The target is the chaperone modulatory protein CbpM from Rhodospirillales.

Target sequence: MDRNDMDQHGARWRTEEVLATCRRVSSAQLTVWVERHWLRPRHEGTGFVFSAADMARLELICDLREDLALDDEAMPVVLSLLDTVYGLRRRLRVLAEAIGDLPPEARYLLQDELRKREEKEE

Starting nanobody, numbered sequentially along the chain: QLQLVESGGGLVQAGGSLRLSCTASGSTRRMGWFRQGPGKEREFVAVIFWKIGNTQYVDSVKGRFTISRDNAKNTLYLQMNSLKSEDTAVYYCAAVVLFFDMDKDYWGKGTRVTVSS

Computed backbone of the complex, before any changes:
């Protein structure tokens, strides 16, 4: 892994750190969102520890509630769809990188096969 | 394509202060600072989540460095106080743009900070 990804920095937030600076969520709301599995922070000893990905998801939930007025019934549906889209994009990225590592002759054969399959679906 | 432009690097004596700036060409979800010292790997310095405001720092700079933003200017800052020779590095601004696209980062070209004794 040579991308120097910003989220691989290892920073963590405890629950009190999240609440001390984030005005968009209350302690009660955060508890409910974890209970509903909208957020899945790690449970460590006396409380929860939030990763950079957990903080990004917290921000997403806040945006969906505030900017799109998404209600509690719709939230898990939207979060599930976004998780699916993210998962598919990640798998496509991994596949694209693997194809890029192939010898040229293998790439030509794969490109030709993909073209045939796309024409079949048209 | 997001553009990130750093400025504010330079030569400063140990114990001194310096403020780095990074202007983004568009909206971001979070931004941060990384640094790479001579012969070392790039390391995390600080991060801010743009809308929710939460910040975090590497332990070696806590209490000396402050990350902040000016939303109106799309500008990220790093206030560096009580600088030490080990803070000498090229400092890079970094950003993530999309909610769920965690595997795509944008990086600036860097700005050099040299701390002399």
């Amino acid at each position: 892994m040579d991308r120097n990804d910003m989220d691989q920095h290892g920073a963590r937030w405890r629950t009190e750190e999240v609440l001390a600076t984030c005005r968009r969520v209350s302690s009660a709301q955060l508890t409910v969102w974890v209970e509903r599995h909208w957020l899945r922070p790690r449970h460590e000893g006396t409380g929860f520890v939030f990763s950079a990905a957990d903080m990004a998801r917290l921000e997403l939930i806040c945006d969906l509630r505030e900017d799109l007025a998404l209600d509690d019934e719709a939230m898990p549906v939207v979060l599930s769809l976004l998780d699916t889209v993210y998962g598919l994009r990640r798998r496509l990225r991994v596949l694209a990188e693997a194809i890029g590592d192939l010898p040229p002759e293998a790439r030509y054969l794969l490109q030709d096969e993909l073209r045939k399959r796309e024409e079949k679906e048209e | 394509q997001l553009q990130l432009v750093e400025s504010g690097g330079g030569l400063v004596q140990a114990g001194g202060s310096l403020r780095l700036s990074c202007t983004a060409s568009g909206s971001t979800r979070r931004m941060g600072w990384f640094r790479q010292g001579p012969g070392k790997e790039r390391e995390f310095v600080a991060v801010i989540f743009w809308k929710i405001g939460n910040t975090q720092y590497v332990d070696s700079v806590k209490g000396r460095f402050t990350i902040s933003r000016d939303n109106a200017k799309n500008t990220l800052y790093l206030q560096m106080n009580s600088l030490k020779s080990e803070d000498t590095a090229v400092y890079y601004c970094a950003a993530v743009v999309l909610f769920f696209d965690m595997d795509k980062d944008y990086w600036g070209k860097g700005t050099r900070v040299t701390v002399s004794s």

Every structure here is predicted, and every verdict on binding is computed from those models rather than measured.

## Trial 1: Arg30 and Lys104

Changing the nanobody's arginine 30 to leucine and lysine 104 to proline ranks worse than the start. Arg30, in the first binding loop (CDR1), lies against target Met6 and forms a salt bridge with Asp7, while Lys104, in CDR3, has no lasting partner. The variant cannot be placed reliably, and either the lost salt bridge or proline's constrained backbone could be responsible.

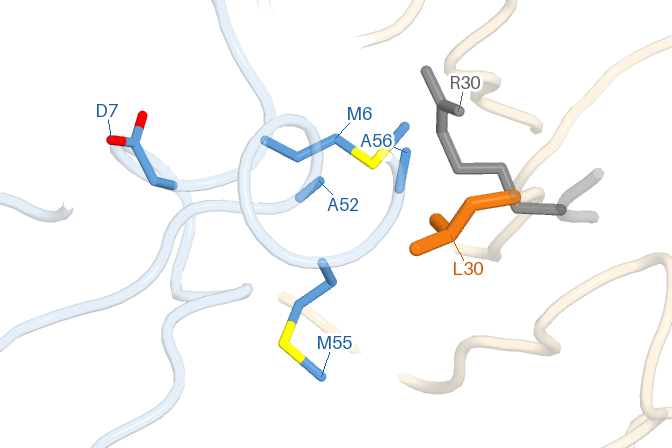
Arginine 30 to leucine, with the old side chain gray, the new one orange and target residues, including Met6 and Asp7, blue. Here and below, any dashes link polar atoms that lie close in one sampled model; a bond that most other predictions lack is treated as absent in the text.

## Trial 2: Gly53

Glycine 53 to arginine, in CDR2, scores far below the start. The glycine only grazes target Thr21, and with arginine no dependable binding arrangement emerges. There may be no room for a long side chain, or the loop may need glycine's flexibility.

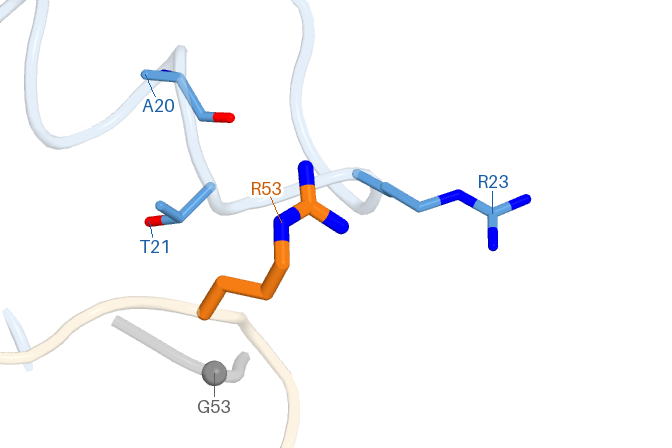
Glycine 53 to arginine, overlaid on the earlier pose, with target Ala20, Thr21 and Arg23.

## Trial 3: Asp103

With aspartate 103 to alanine, predicted binding is much weaker. This CDR3 aspartate rests on target Arg93 and pairs with its charge. Alanine cannot form that salt bridge, which may be why the nanobody's placement becomes uncertain.

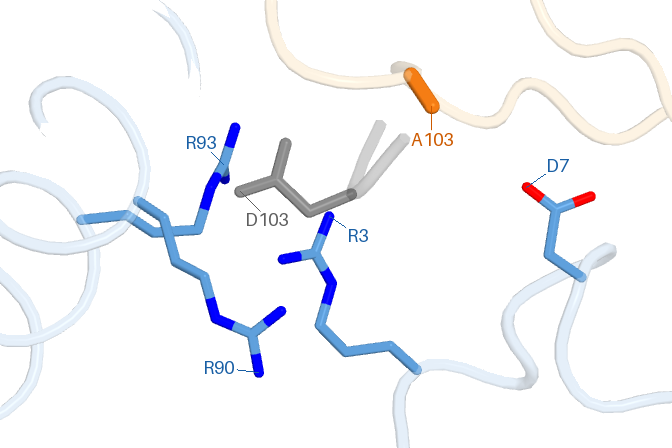
Aspartate 103 to alanine, overlaid on the earlier pose, with target Arg90 and Arg93.

## Trial 4: Val96

Valine 96 to aspartate scores about level with the start and is not kept. The CDR3 valine packs against target Met6, whereas aspartate only brushes Asn4 and Met6. The nanobody shifts, losing some packing on target Trp13 but gaining a hydrogen bond from its Asn54 to target Glu59, so gains may offset losses.

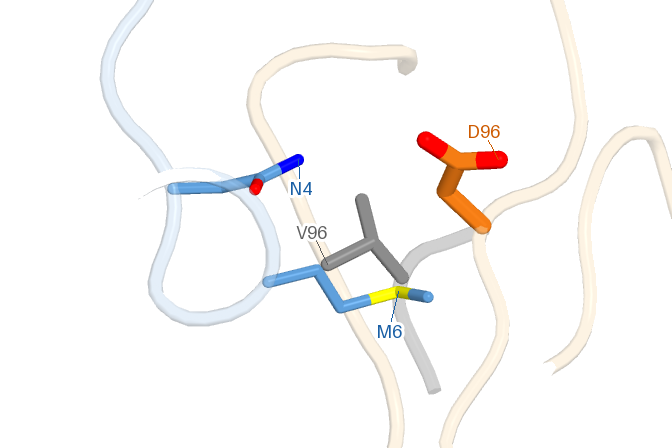
Valine 96 to aspartate, with target Asn4 and Met6.

## Trial 5: Asp105

Aspartate 105 to tyrosine ranks far worse. Asp105, late in CDR3, sits against target Asp5, so removing one of two neighboring negative charges might seem helpful. Yet the variant finds no convincing position on the target, and the starting contacts do not explain why.

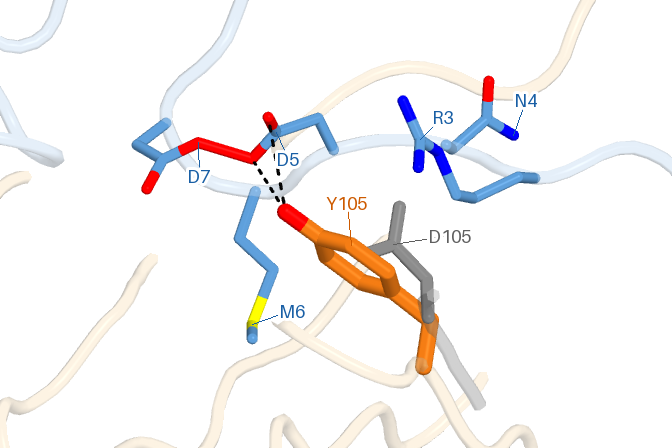
Aspartate 105 to tyrosine, with target Asn4, Asp5 and Met6.

## Trial 6: Ile52

Isoleucine 52 to serine scores far above the start and becomes the running best. In CDR2, isoleucine presses a nonpolar side chain against target Cys22 and Glu59. Serine instead hydrogen bonds to Glu59, and its small hydroxyl plausibly suits that carboxylate better.

The whole nanobody also moves. Its framework residues Phe34 and Phe44 reach target Gly10, its Arg42 pairs with target Asp5, and its Lys51 leaves the like-charged target Arg24. Some of the gain may come from this repositioning, even though nanobody Arg29 loses its salt bridge to target Asp63.

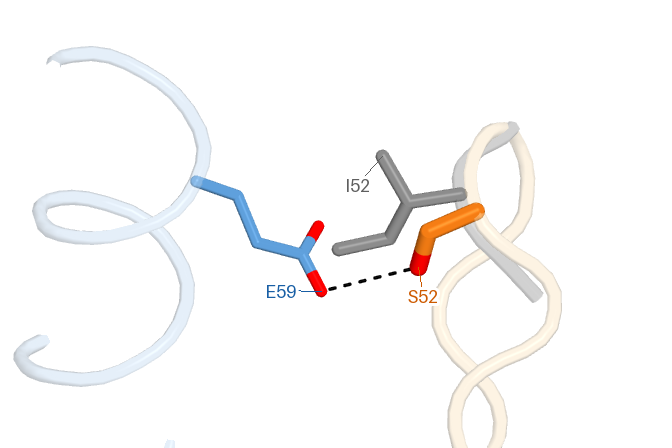
Isoleucine 52 to serine, with target Glu59 and the old binder overlaid on the new pose.

## Trial 7: Asp103

On the Ser52 design, aspartate 103 to tryptophan makes predicted binding much weaker. Asp103 now leans on target Arg90, while the tryptophan variant has no trustworthy pose. Since both a small and a large uncharged replacement fare badly, aspartate's charge or polarity probably matters beside this arginine-rich helix.

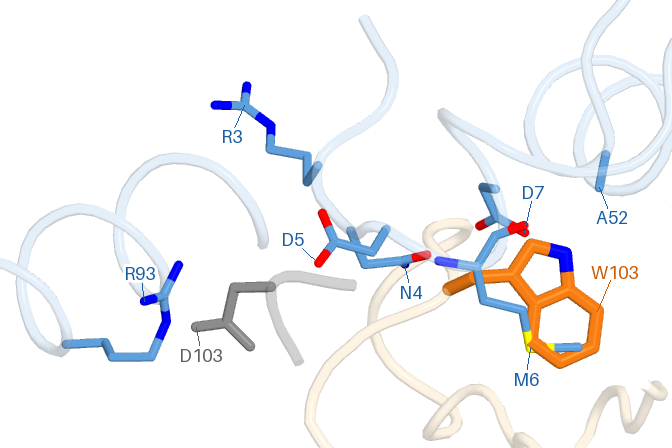
Aspartate 103 to tryptophan, overlaid on the earlier pose, with target Asn4, Asp7 and Arg93.

## Trial 8: Val96

Valine 96 to alanine ranks worse than the running best. Alanine hardly reaches target Met6, and nanobody contacts with target Gly10, Asp5 and Ala52 drop away. Aspartate is tolerated here in the starting design, so filling the space may matter more than being nonpolar.

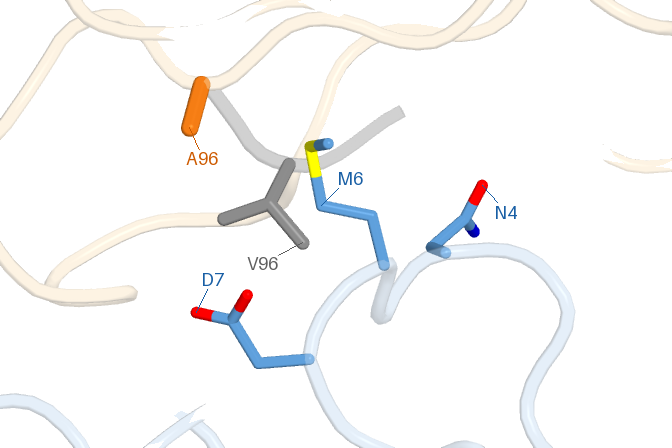
Valine 96 to alanine, with target Asn4, Met6 and Asp7.

## Trial 9: Gly32

Glycine 32 to threonine scores far below the running best. Gly32, on the strand following CDR1, makes only glancing contact with target Met6, and the variant's binding mode is unresolved. A branched side chain may crowd the space that the methionine occupies.

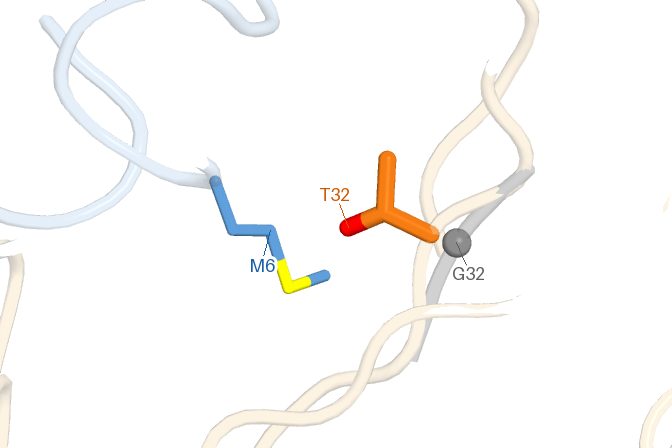
Glycine 32 to threonine, overlaid on the earlier pose, with target Met6.

## Trial 10: Val47 and Met102

Together, valine 47 to tyrosine and methionine 102 to glutamine weaken predicted binding. Position 47, at the base of CDR2, still meets target Trp13. In CDR3, Gln102 keeps methionine's contact with target Tyr86 but loses its backbone hydrogen bond to Asn4. The pose shifts and nanobody Phe49 leaves Trp13, perhaps displaced by the larger tyrosine, though neither change is tested alone.

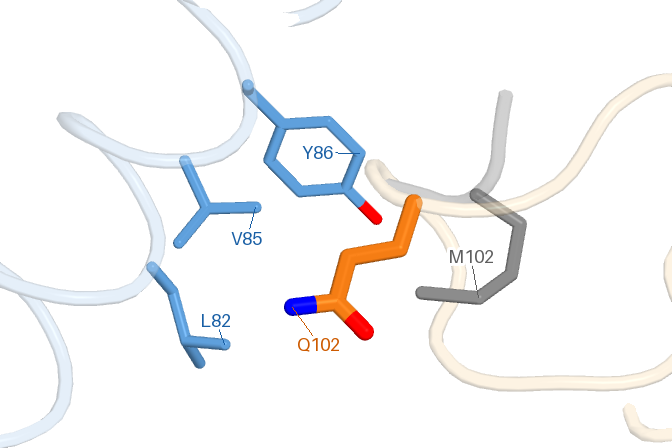
Methionine 102 to glutamine, with target Leu82, Val85 and Tyr86 and the old binder overlaid on the new pose.

## Trial 11: Phe49

Phenylalanine 49 to asparagine ranks far worse. This CDR2 ring nestles among target Trp13, Ala52, Met55, Ala56 and Glu59. A small polar amide is probably a poor match for that largely nonpolar patch, and the variant has no clear placement.

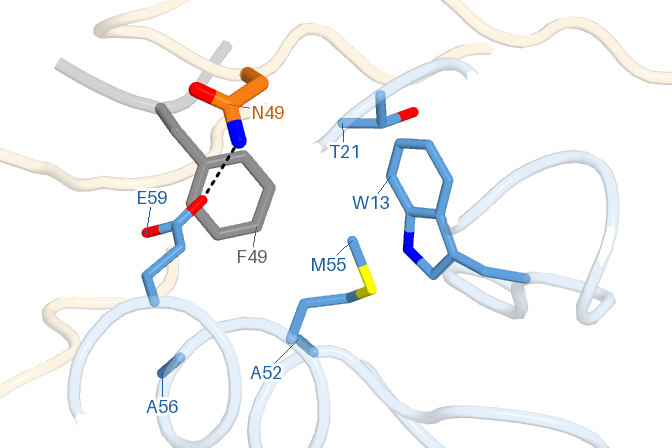
Phenylalanine 49 to asparagine, with target Trp13, Ala52, Met55 and Ala56.

## Trial 12: Phe49

Predicted binding is also much weaker with phenylalanine 49 to valine. The ring's broad packing again gives way to an unreliable pose. Valine is nonpolar, so hydrophobicity alone seems insufficient: the patch beside target Trp13 appears to need the ring's size and shape.

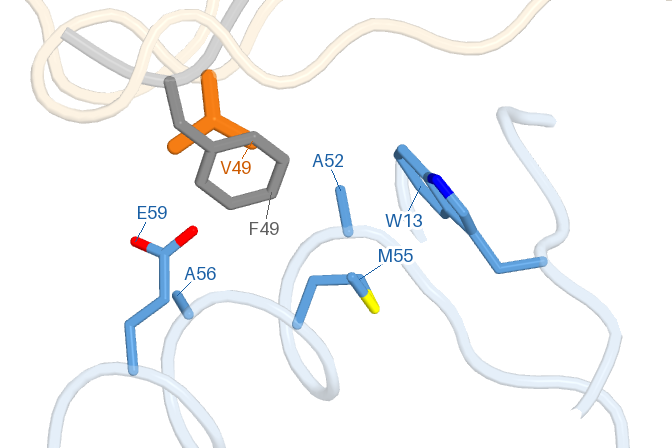
Phenylalanine 49 to valine, with target Trp13, Met55 and Glu59.

## Trial 13: Phe99 and Met102

Phenylalanine 99 to alanine with methionine 102 to glutamine ranks better, and both changes join Ser52 in the running best. Ala99 gives up the ring's packing on target Leu60 and Tyr86. Gln102 trades methionine's packing on Tyr86 and backbone bond to Asn4 for light contact with target Asp2, Tyr86 and Arg93.

Meanwhile, nanobody Asp101 settles against target Arg89 and Arg93, forming a salt bridge with the latter. The pair may let CDR3 fit this basic helix better, but neither change can take the credit alone.

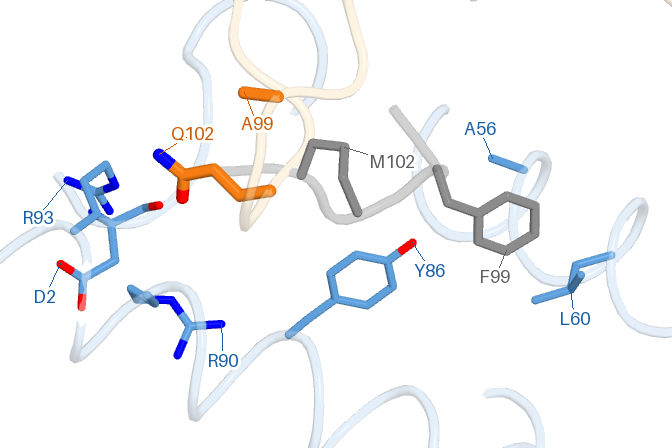
Methionine 102 to glutamine and phenylalanine 99 to alanine, with target Asp2, Leu60, Tyr86 and Arg93.

## Trial 14: Arg29

Arginine 29 to asparagine scores below the new running best. This CDR1 arginine no longer has a consistent partner, and asparagine merely skims target Ala56, so local contacts explain little. The cost may be indirect: nanobody Leu98, Phe100 and Trp107 lose contacts with target Tyr86, Arg89 and Asp5, respectively.

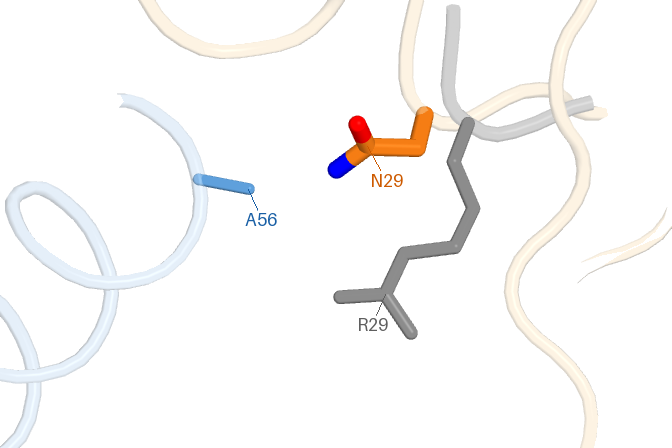
Arginine 29 to asparagine, with target Ala56.

## Trial 15: Arg30

Arginine 30 to phenylalanine ranks far worse. The ring gains packing on target Met6, Trp13 and Ala52, but the salt bridge to Asp7 disappears and the nanobody moves. The charge pair seems worth more than extra nonpolar contact, a reading also consistent with the leucine variant in trial 1.

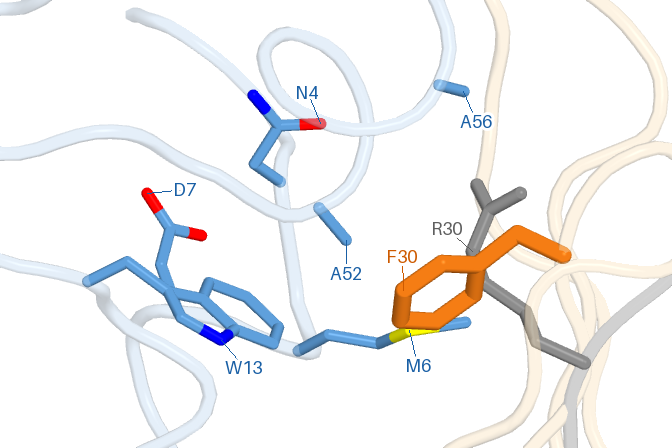
Arginine 30 to phenylalanine, with target Met6, Asp7, Trp13 and Ala52.

## Trial 16: Asp101 and Asp105

Combining aspartate 101 to tryptophan with aspartate 105 to arginine leaves predicted binding much weaker. Asp101 lies among target Arg89, Arg90 and Arg93, whereas tryptophan only grazes Leu82 and Arg89 and forms no salt bridge. Nanobody Asp105 hydrogen bonds to the backbone of target Asp5 and Met6, while arginine simply rests on Met6. Either loss could account for the drop.

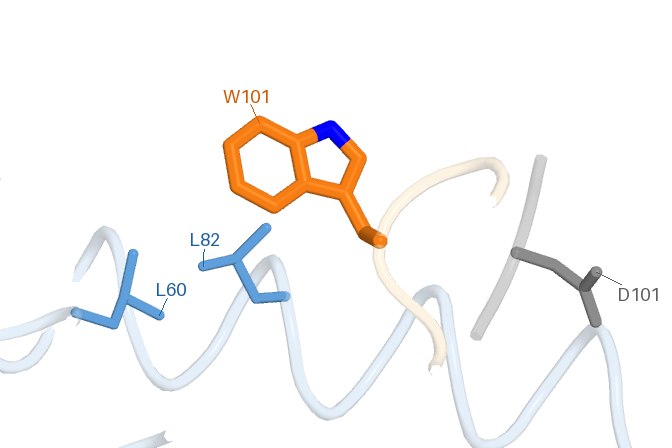
Aspartate 101 to tryptophan, with target Leu60 and Leu82 and the old binder overlaid on the new pose.

## Trial 17: Leu98

Leucine 98 to arginine leaves predicted binding essentially unchanged and is not carried forward. Both side chains lie against target Tyr86, suggesting that arginine's long hydrocarbon stem can stand in for leucine at this CDR3 position.

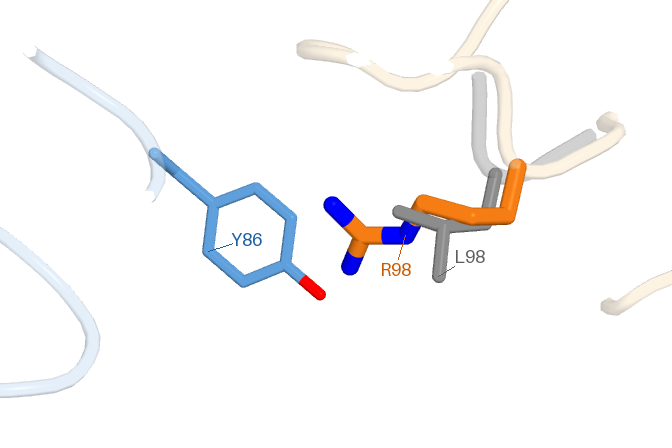
Leucine 98 to arginine, with target Tyr86.

## The design and its interface

The overall best comes from trial 13 and carries isoleucine 52 to serine, phenylalanine 99 to alanine and methionine 102 to glutamine. It ranks far better than the start, although its interface is predicted with only moderate confidence.

Its sequence: QLQLVESGGGLVQAGGSLRLSCTASGSTRRMGWFRQGPGKEREFVAVIFWKSGNTQYVDSVKGRFTISRDNAKNTLYLQMNSLKSEDTAVYYCAAVVLAFDQDKDYWGKGTRVTVSS

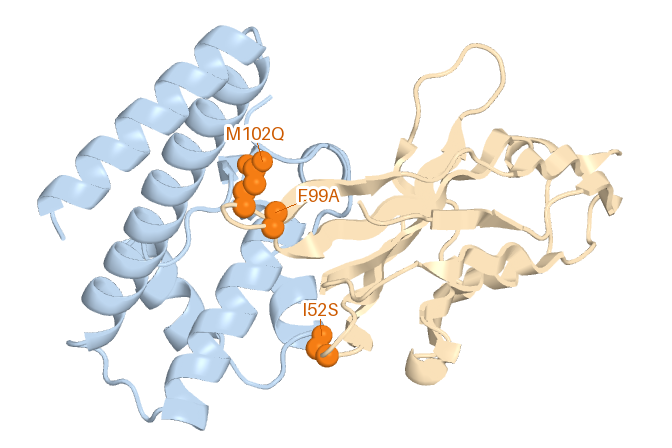
The whole complex, with the target pale blue, the nanobody pale orange and side chains that differ from the start as orange spheres.

The predictions favor a binder with an aromatic ring at position 49 for the patch around target Trp13 and Met55, a small hydrogen-bonding residue at 52 for target Glu59, and arginine at 30 for target Asp7. Around target Met6, they prefer glycine at 32 and something larger than alanine at 96. In CDR3, they favor keeping the aspartates: 101 faces the target's arginine-rich helix, while 103 and 105 hydrogen bond to its N-terminal segment. Ala99 and Gln102 are supported as a pair, position 98 accepts leucine or arginine, and Arg29 is preferred to asparagine despite lacking a stable contact.

They disfavor adding bulk at the binder's Gly32 or Gly53, shrinking Phe49, exchanging salt bridges for nonpolar packing, and removing a CDR3 aspartate merely because a like charge sits nearby.